The target was a DUF4440 domain-containing protein from Actinomycetes, possibly a single domain of it: MTGASAPPVVEYSPPTEEDLAAIRQIVADTESAYNTNDAELMTKHFARNATVVNAMGVTLSGVDAIVEATRQGLAGFLRDEHVRYDLLDVLFVRPDVALAYKGARATDAEGNLLDAEHVMKVLYVVVKEDGRWWTVARHHTLVR

The starting design was a 75-residue minibinder: MSLEEMIKKGYPPEEILEYVRKDAQVIVEIYGEEQKELLEKALKLFEFFVKNATEENLKKAAKIWRDLVPGFGGP

Folding the sequences together gives this model.
């Protein structure tokens, strides 16, 4: 292309049902792990060089830093917290690269919602490598 | 026992503050000393609401804590 044009719609469609199920499972595993304080499950899907930016604006670089902060947080200041996650949308920008959008609400220990609206929105950047989807970035935004 | 449960059960305000202060110490341990200024500001706001410790004020304090130190958004 040698000329200027309007911005494109960037979209790869259709993804396989297996790809969508795998991405849904990444989000479901993070919910289950949060609610059971399971740091191994919470971090199961990170690539070795993944990054997390948390809602405090702290960057964790690499899976080892992410695992350590997750283990300490789930055992510490998150020990009594419970969540409900909703996968709001998935945009495939390539057959093997997707953006997953998650909303979060707090619940009590019985699963009753404490928030009517999503109070945190989270972007996952996920990449398929050798038949498996990996999280390479996770970024949190507090919703005011 | 969560902060919300302590509030619902009418725990004394000084016990609720100690719970929050302990969590603040853990957050500094995990994320570093540079977080102390944010946490001190959050604790001052929490203490302001706790000085008139109605259930409504304690709920406001807990929301401010969650929004300023959003461990809820978590890992």
């Amino acid at each position: 292309m040698t000329g200027a044009s309007a911005p494109p719609v960037v979209e790869y469609s259709p993804p396989t049902e297996e790809d969508l199920a795998a991405i849904r499972q990444i989000v479901a595993d993070t919910e289950s792990a949060y609610n059971t304080n399971d740091a191994e499950l919470m971090t199961k899907h990170f690539a070795r060089n993944a990054t997390v930016v948390n809602a405090m604006g702290v960057t964790l670089s690499g899976v080892d830093a992410i695992v350590e902060a997750t283990r300490q947080g789930l055992a510490g200041f998150l020990r009594d917290e419970h969540v409900r996650y909703d996968l709001l949308d998935v945009l495939f920008v390539r057959p093997d690269v997707a953006l997953a959008y998650k909303g979060a609400r707090a619940t009590d220990a019985e699963g009753n919602l404490l928030d009517a609206e999503h109070v945190m929105k989270v972007l996952y950047v996920v990449v398929k490598e050798d038949g498996r989807w990996w999280t390479v970035a996770r970024h949190h935004t507090l919703v005011r | 026992m969560s902060l919300e449960e302590m509030i619902k059960k009418g725990y004394p305000p000084e016990e609720i503050l100690e719970y929050v202060r302990k969590d603040a110490q853990v957050i500094v341990e995990i994320y570093g000393e540079e977080q102390k200024e944010l946490l001190e500001k959050a604790l001052k706001l929490f203490e302001f609401f706790v000085k008139n410790a109605t259930e409504e004020n304690l709920k406001k304090a807990a929301k401010i804590w969650r929004d300023l130190v959003p461990g809820f958004g978590g890992p």

The site combined the target's strands (N54, V58, V83, Y85, K102, A104, A106, V119, M120, H140), helical residues (Y34, A69, Q72, G73) and loops (A55, M56, G76 to E81). The binder met it mainly with helices 2 and 4. Every structure and binding effect described here was predicted, and none was measured. Each design added mutations to the template, the best binder up to that point.

The first design combined Y31T and F72M. The binder's Y31, in helix 2, had hydrogen-bonded to target N54 and packed against M56, V58 and F77, while its F72, in helix 4, grazed target Y34 and L78. By the model, the variant was far less likely to bind, and it could not be placed reliably. Losing aromatic bulk may have left too little to hold the site, though neither mutation was tested alone.

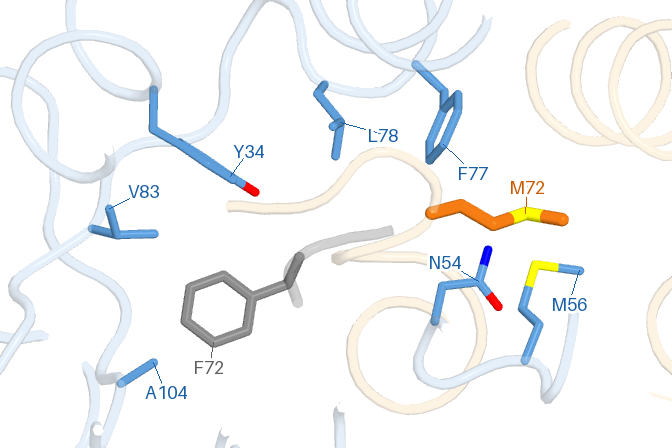
F72M, with the variant laid onto the earlier pose near target Y34, M56, F77 and L78; the old side chain is gray, the new one orange and the target blue. Dashes in these pictures mark polar contacts in a single prediction; the text goes by what most predictions agree on, which may be fewer bonds.

D23I replaced a helix 2 aspartate that lay against target F77 and formed a salt bridge with R79. Binding was predicted to be less likely. Isoleucine kept the F77 contact and binder L38 reached target M56, but the bridge was gone. A greasy side chain probably suited this spot beside an arginine poorly.

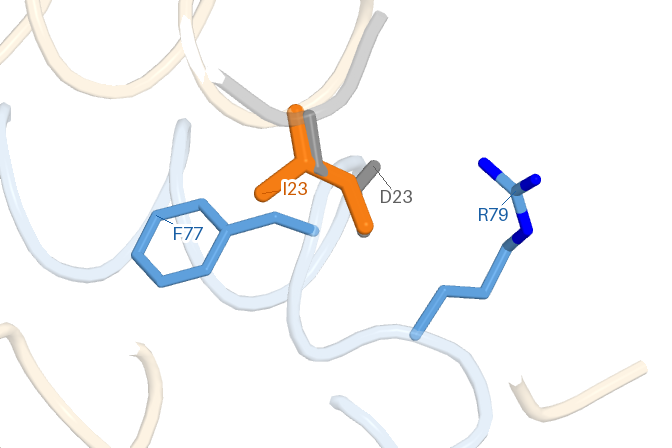
D23I beside target F77 and R79.

I30M came with G71K. The binder's I30 had packed against target A69, Q72 and F77, and its G71 only brushed F77 and L78. The model judged this design less likely to bind and found no dependable pose. Methionine may have fitted less snugly, or lysine may have crowded a place suited to glycine.

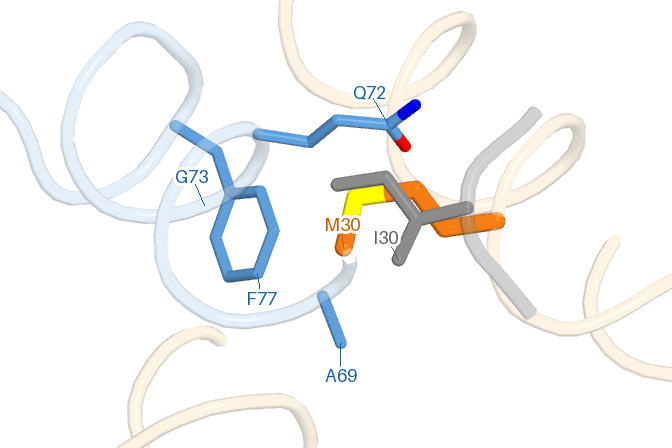
I30M among target A69, Q72, G73 and F77.

Q35I changed a helix 3 residue resting on target M56, and G74V a tail residue loosely near target Y34, L78 and H140. The predicted chance of binding hardly moved, so the starting design remained the template. V74 made a backbone hydrogen bond to H140, but I35 merely grazed V58 and binder Y31 lost F77. Gains and losses may have cancelled.

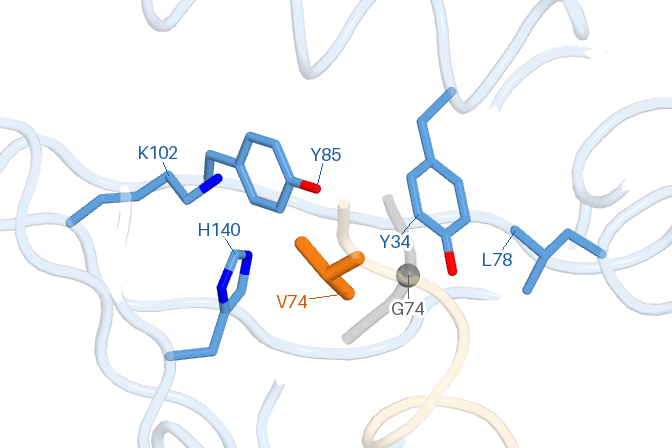
G74V near target Y34, L78 and H140.

Y19H and V26N both lay in helix 2, where Y19 had hydrogen-bonded to target D80 and V26 had scarcely reached G76 and F77. This design was far more likely to bind, by the model, and became the template. H19 gave up the D80 bond and only skimmed R79. N26 packed against G76 and F77 and hydrogen-bonded to the F77 backbone. An amide suits exposed loop backbone, making N26 the plausible cause, but the pair was never separated.

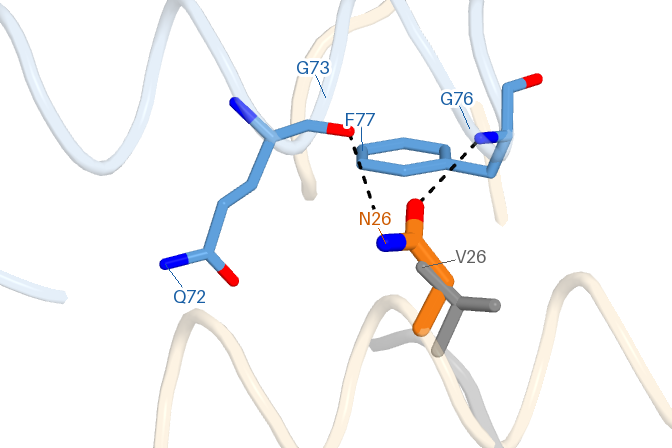
V26N beside target G76 and F77.

P70V altered a helix 4 proline that now lightly touched target M120 and L142. The model saw about the same likelihood of binding. Valine made similarly faint contact with those residues and V119, while binder P75 traded some packing for a backbone bond to target K102. Valine was probably too short to add much.

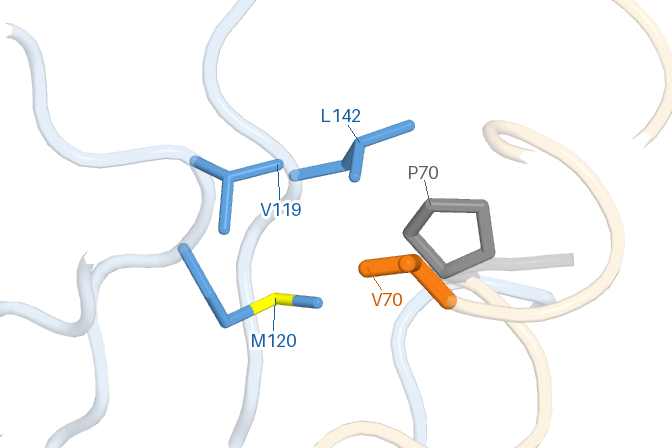
P70V near target V119, M120 and L142.

F72Y added a hydroxyl to a binder ring that, in this template, packed against target M56 and F77 while its backbone bonded to N54. Binding was about as likely as before in the prediction. The pose shifted, however: Y72 lay against target V83, A106 and V119 with a backbone bond to Y85, and binder P75 lost contact with V83, A104 and R105. One workable arrangement seemed to have replaced another.

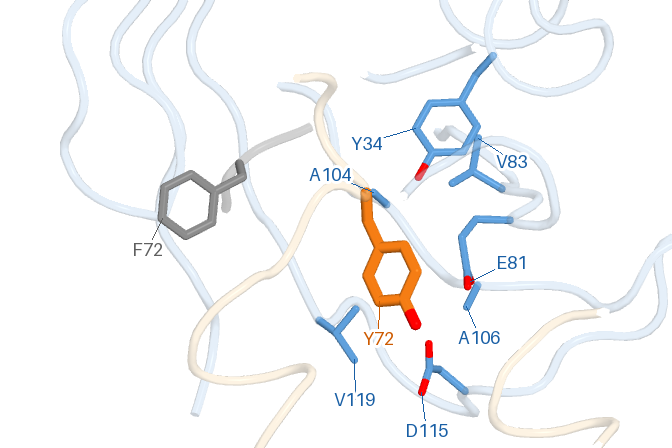
F72Y near target V83, A106 and V119, with the old binder laid onto the new pose.

D23N was paired with P75S. The binder's D23 had contacted target F77 and R79, and its terminal P75 covered V83, A104, R105, A106 and V119. The modelled odds of binding stayed level. N23 kept F77 without the salt bridge, while S75 touched target Y34 and made a backbone bond to Y85. Taken with D23I, this suggested that polarity mattered more than charge at position 23, although the serine could have masked a loss.

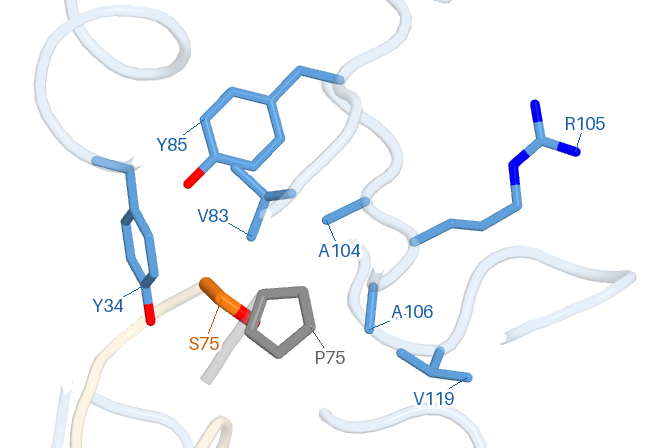
P75S near target Y34, V83, Y85 and A106.

H19W and R66Y replaced a histidine at the edge of target R79 and a helix 4 arginine salt-bridged to target D115. The result was far less likely to bind, by the model, with no trustworthy pose. Lost charge pairing or the bulk of tryptophan could have been responsible.

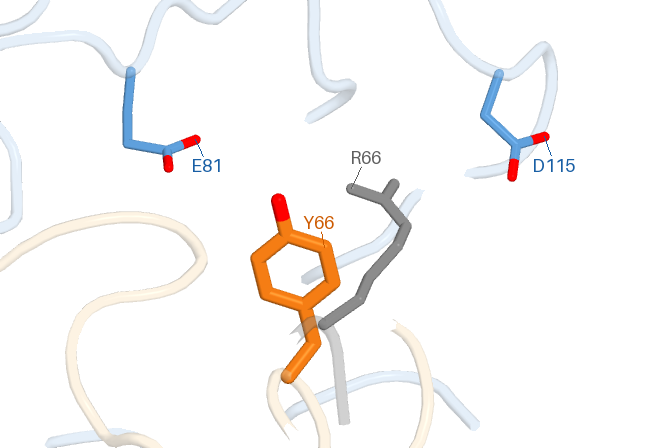
R66Y near target E81 and D115.

S2N and P70F changed two residues with only glancing contacts, S2 with target D80 and E81, and P70 with M120 and L142. The model rated this design more likely to bind, and it became the template. N2 packed against D80 and hydrogen-bonded to E81. F70 spread across target Y34, E81, A106 and V119, and binder P75 settled against Y34 and Y85. The ring probably filled a largely hydrophobic space that proline and valine could not.

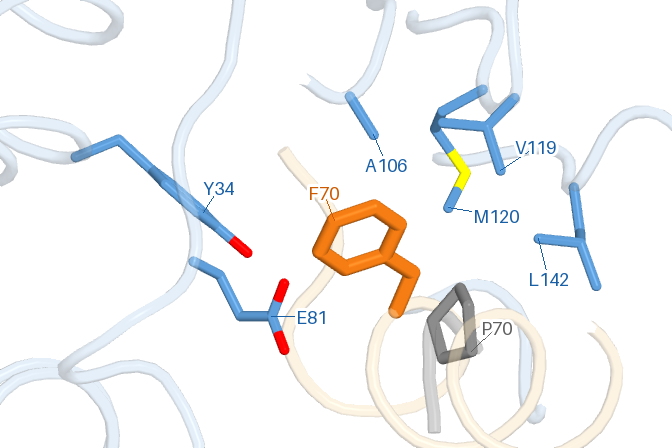
P70F among target Y34, E81, A106 and V119.

K8R exchanged a helix 1 lysine that had no lasting contact with the target. Predicted binding was essentially unchanged. Arginine made no lasting contact either, as might be expected of a conservative swap away from the interface.

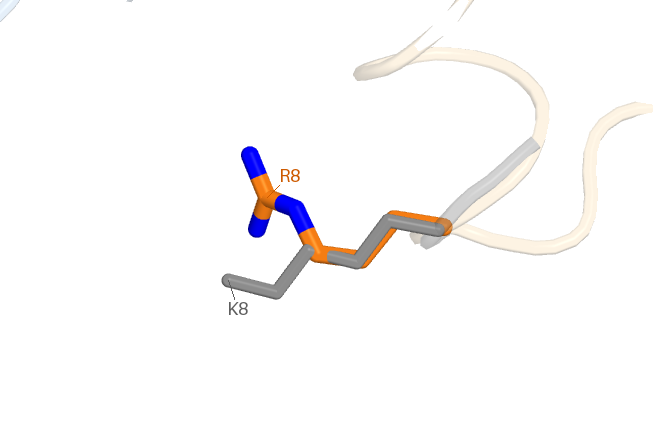
K8R, with no target residue close enough to draw.

P75S was then tried alone. The proline had packed against target Y34, V83, Y85, A104 and M120, with a backbone bond to K102. By the model, the design was neither more nor less likely to bind. Serine kept Y34 and K102 and added a backbone bond to Y85, while binder G74 bonded to target H140. These hydrogen bonds apparently made up for the lost packing.

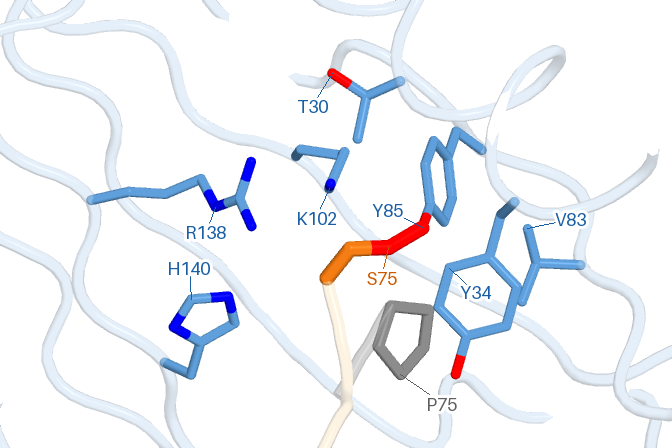
P75S near target Y34, Y85, K102 and H140.

G73I and P75F both enlarged the binder's tail, where G73 had made a backbone bond to target Y34 and P75 had lain against the strands. Binding became less likely in the model. I73 touched target L78 instead of bonding to Y34. F75 kept Y34 and made a backbone bond to H140, but left V83, Y85, A104 and M120. The tail probably lacked room for one or both larger side chains.

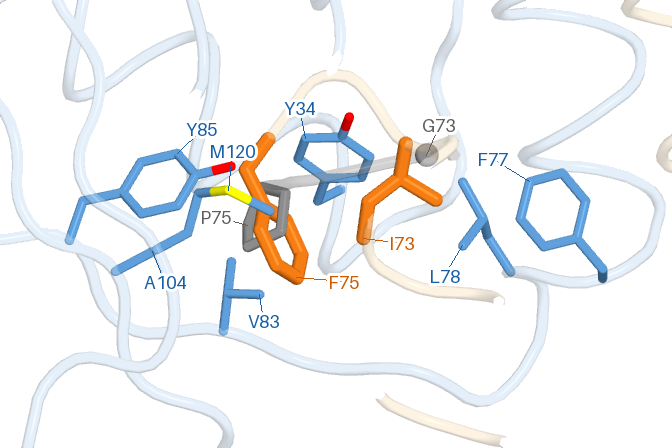
P75F and G73I near target Y34, L78, V83 and Y85.

I30Q and F72Q put amides in place of the binder's I30, which packed against target A69, Q72 and F77, and its F72, which covered M56 and F77. The predicted likelihood of binding fell sharply. The glutamine at 72 retained the old contacts, and the one at 30 bonded to the backbone of target A69 and G73 but left F77. Binder N26 and G73 lost their bonds to target F77 and Y34. New polar contacts seemed a poor substitute for hydrophobic cover around F77.

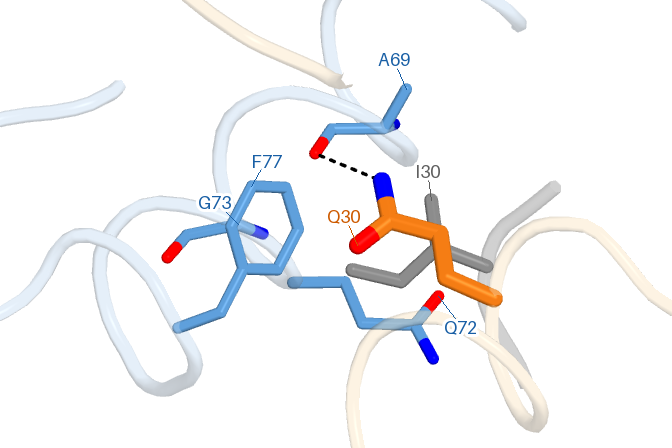
I30Q among target A69, Q72, G73 and F77.

F70K and G73N removed the binder ring lying on target Y34, E81, A106 and V119, along with the glycine bonded to Y34. The model made this design far less likely to bind. K70 touched only E81, with no salt bridge, and N73 lay against target F77 and L78 without the Y34 bond. Lysine probably suited the hydrophobic patch badly, though the loss of glycine may have contributed.

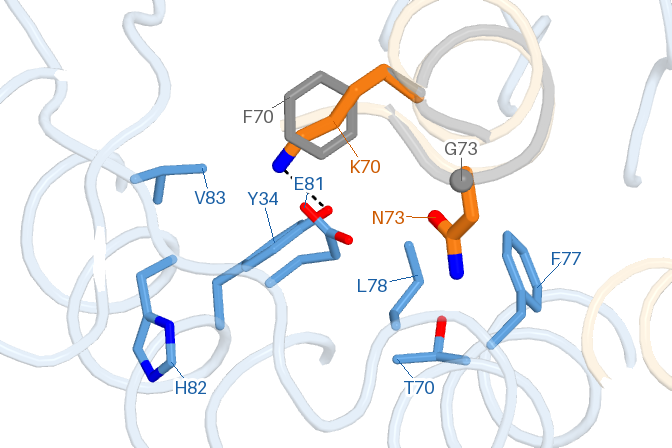
F70K and G73N near target Y34, F77, L78 and E81.

F70V changed that same ring alone, the one spanning target Y34, E81, A106 and V119. The variant was less likely to bind, by the model. Valine just reached V119, M120 and L142, and binder N2 lost its bond to E81, although D23 regained its bridge to target R79. This isolated the value of phenylalanine, most likely its size and reach.

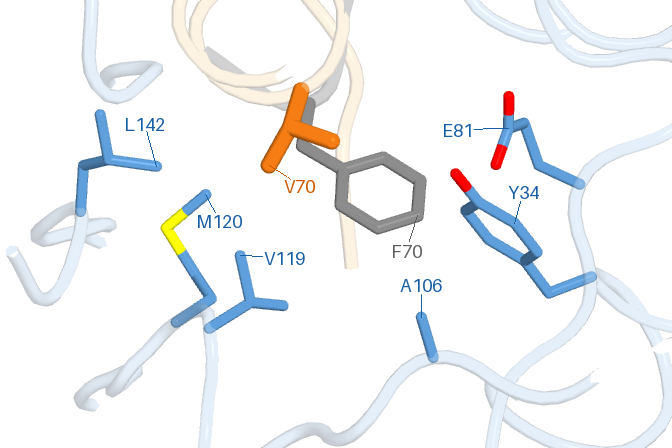
F70V near target Y34, A106, V119 and M120.

I16L changed a helix 2 residue with no persistent target contact. The model found the design more likely to bind, and it became the template. Leucine also stayed off the target, but binder R66 now paired with target E81, and V69 packed there too. Binder E5 moved away from the like charges of target D108 and E110, while binder K63 lost a bridge to D115. Leucine may have subtly adjusted the helices, but its own contacts did not explain the gain.

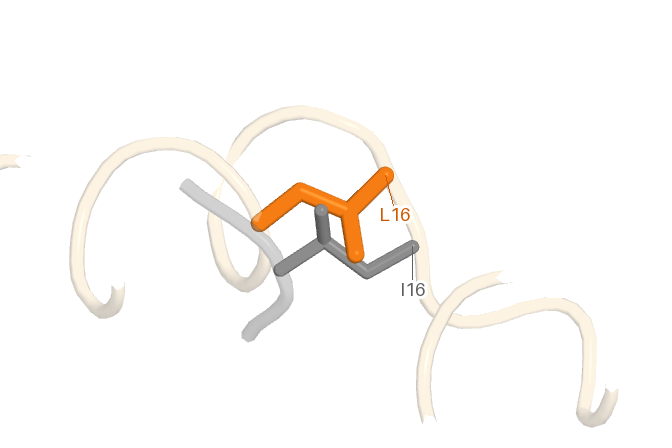
I16L, with no target residue close enough to draw.

That design, carrying S2N, I16L, Y19H, V26N and P70F, was the best overall, with a confidently modelled interface and a far higher predicted likelihood of binding than the start: MNLEEMIKKGYPPEELLEHVRKDAQNIVEIYGEEQKELLEKALKLFEFFVKNATEENLKKAAKIWRDLVFGFGGP

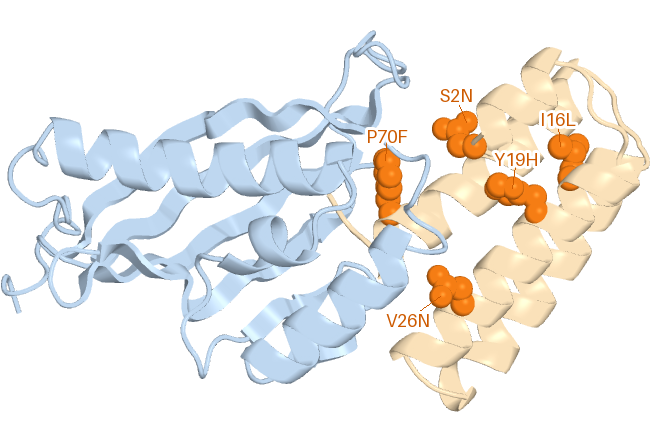
The final complex, with the target pale blue, the binder pale orange and side chains that differ from the start as orange spheres.

The predictions favored hydrophobic cover around target F77 and M56, supplied by binder I27, I30, Y31 and F72, with N26 bonding to the target's loop backbone. The clearest single preference was for a large aromatic at binder position 70, against target A106 and V119. At the rim, the model favored a polar residue at 23, the best design paired R66 with target E81, and leucine beat isoleucine at 16.

The favored tail stayed small, with G71 and G73 making backbone hydrogen bonds and proline or serine at 75. The predictions argued against isoleucine at 23 and valine in place of F70. On the weaker evidence of paired mutations, they also argued against replacing those glycines, putting a bulky ring at 75, or making positions 30, 31, 70 and 72 polar and non-aromatic.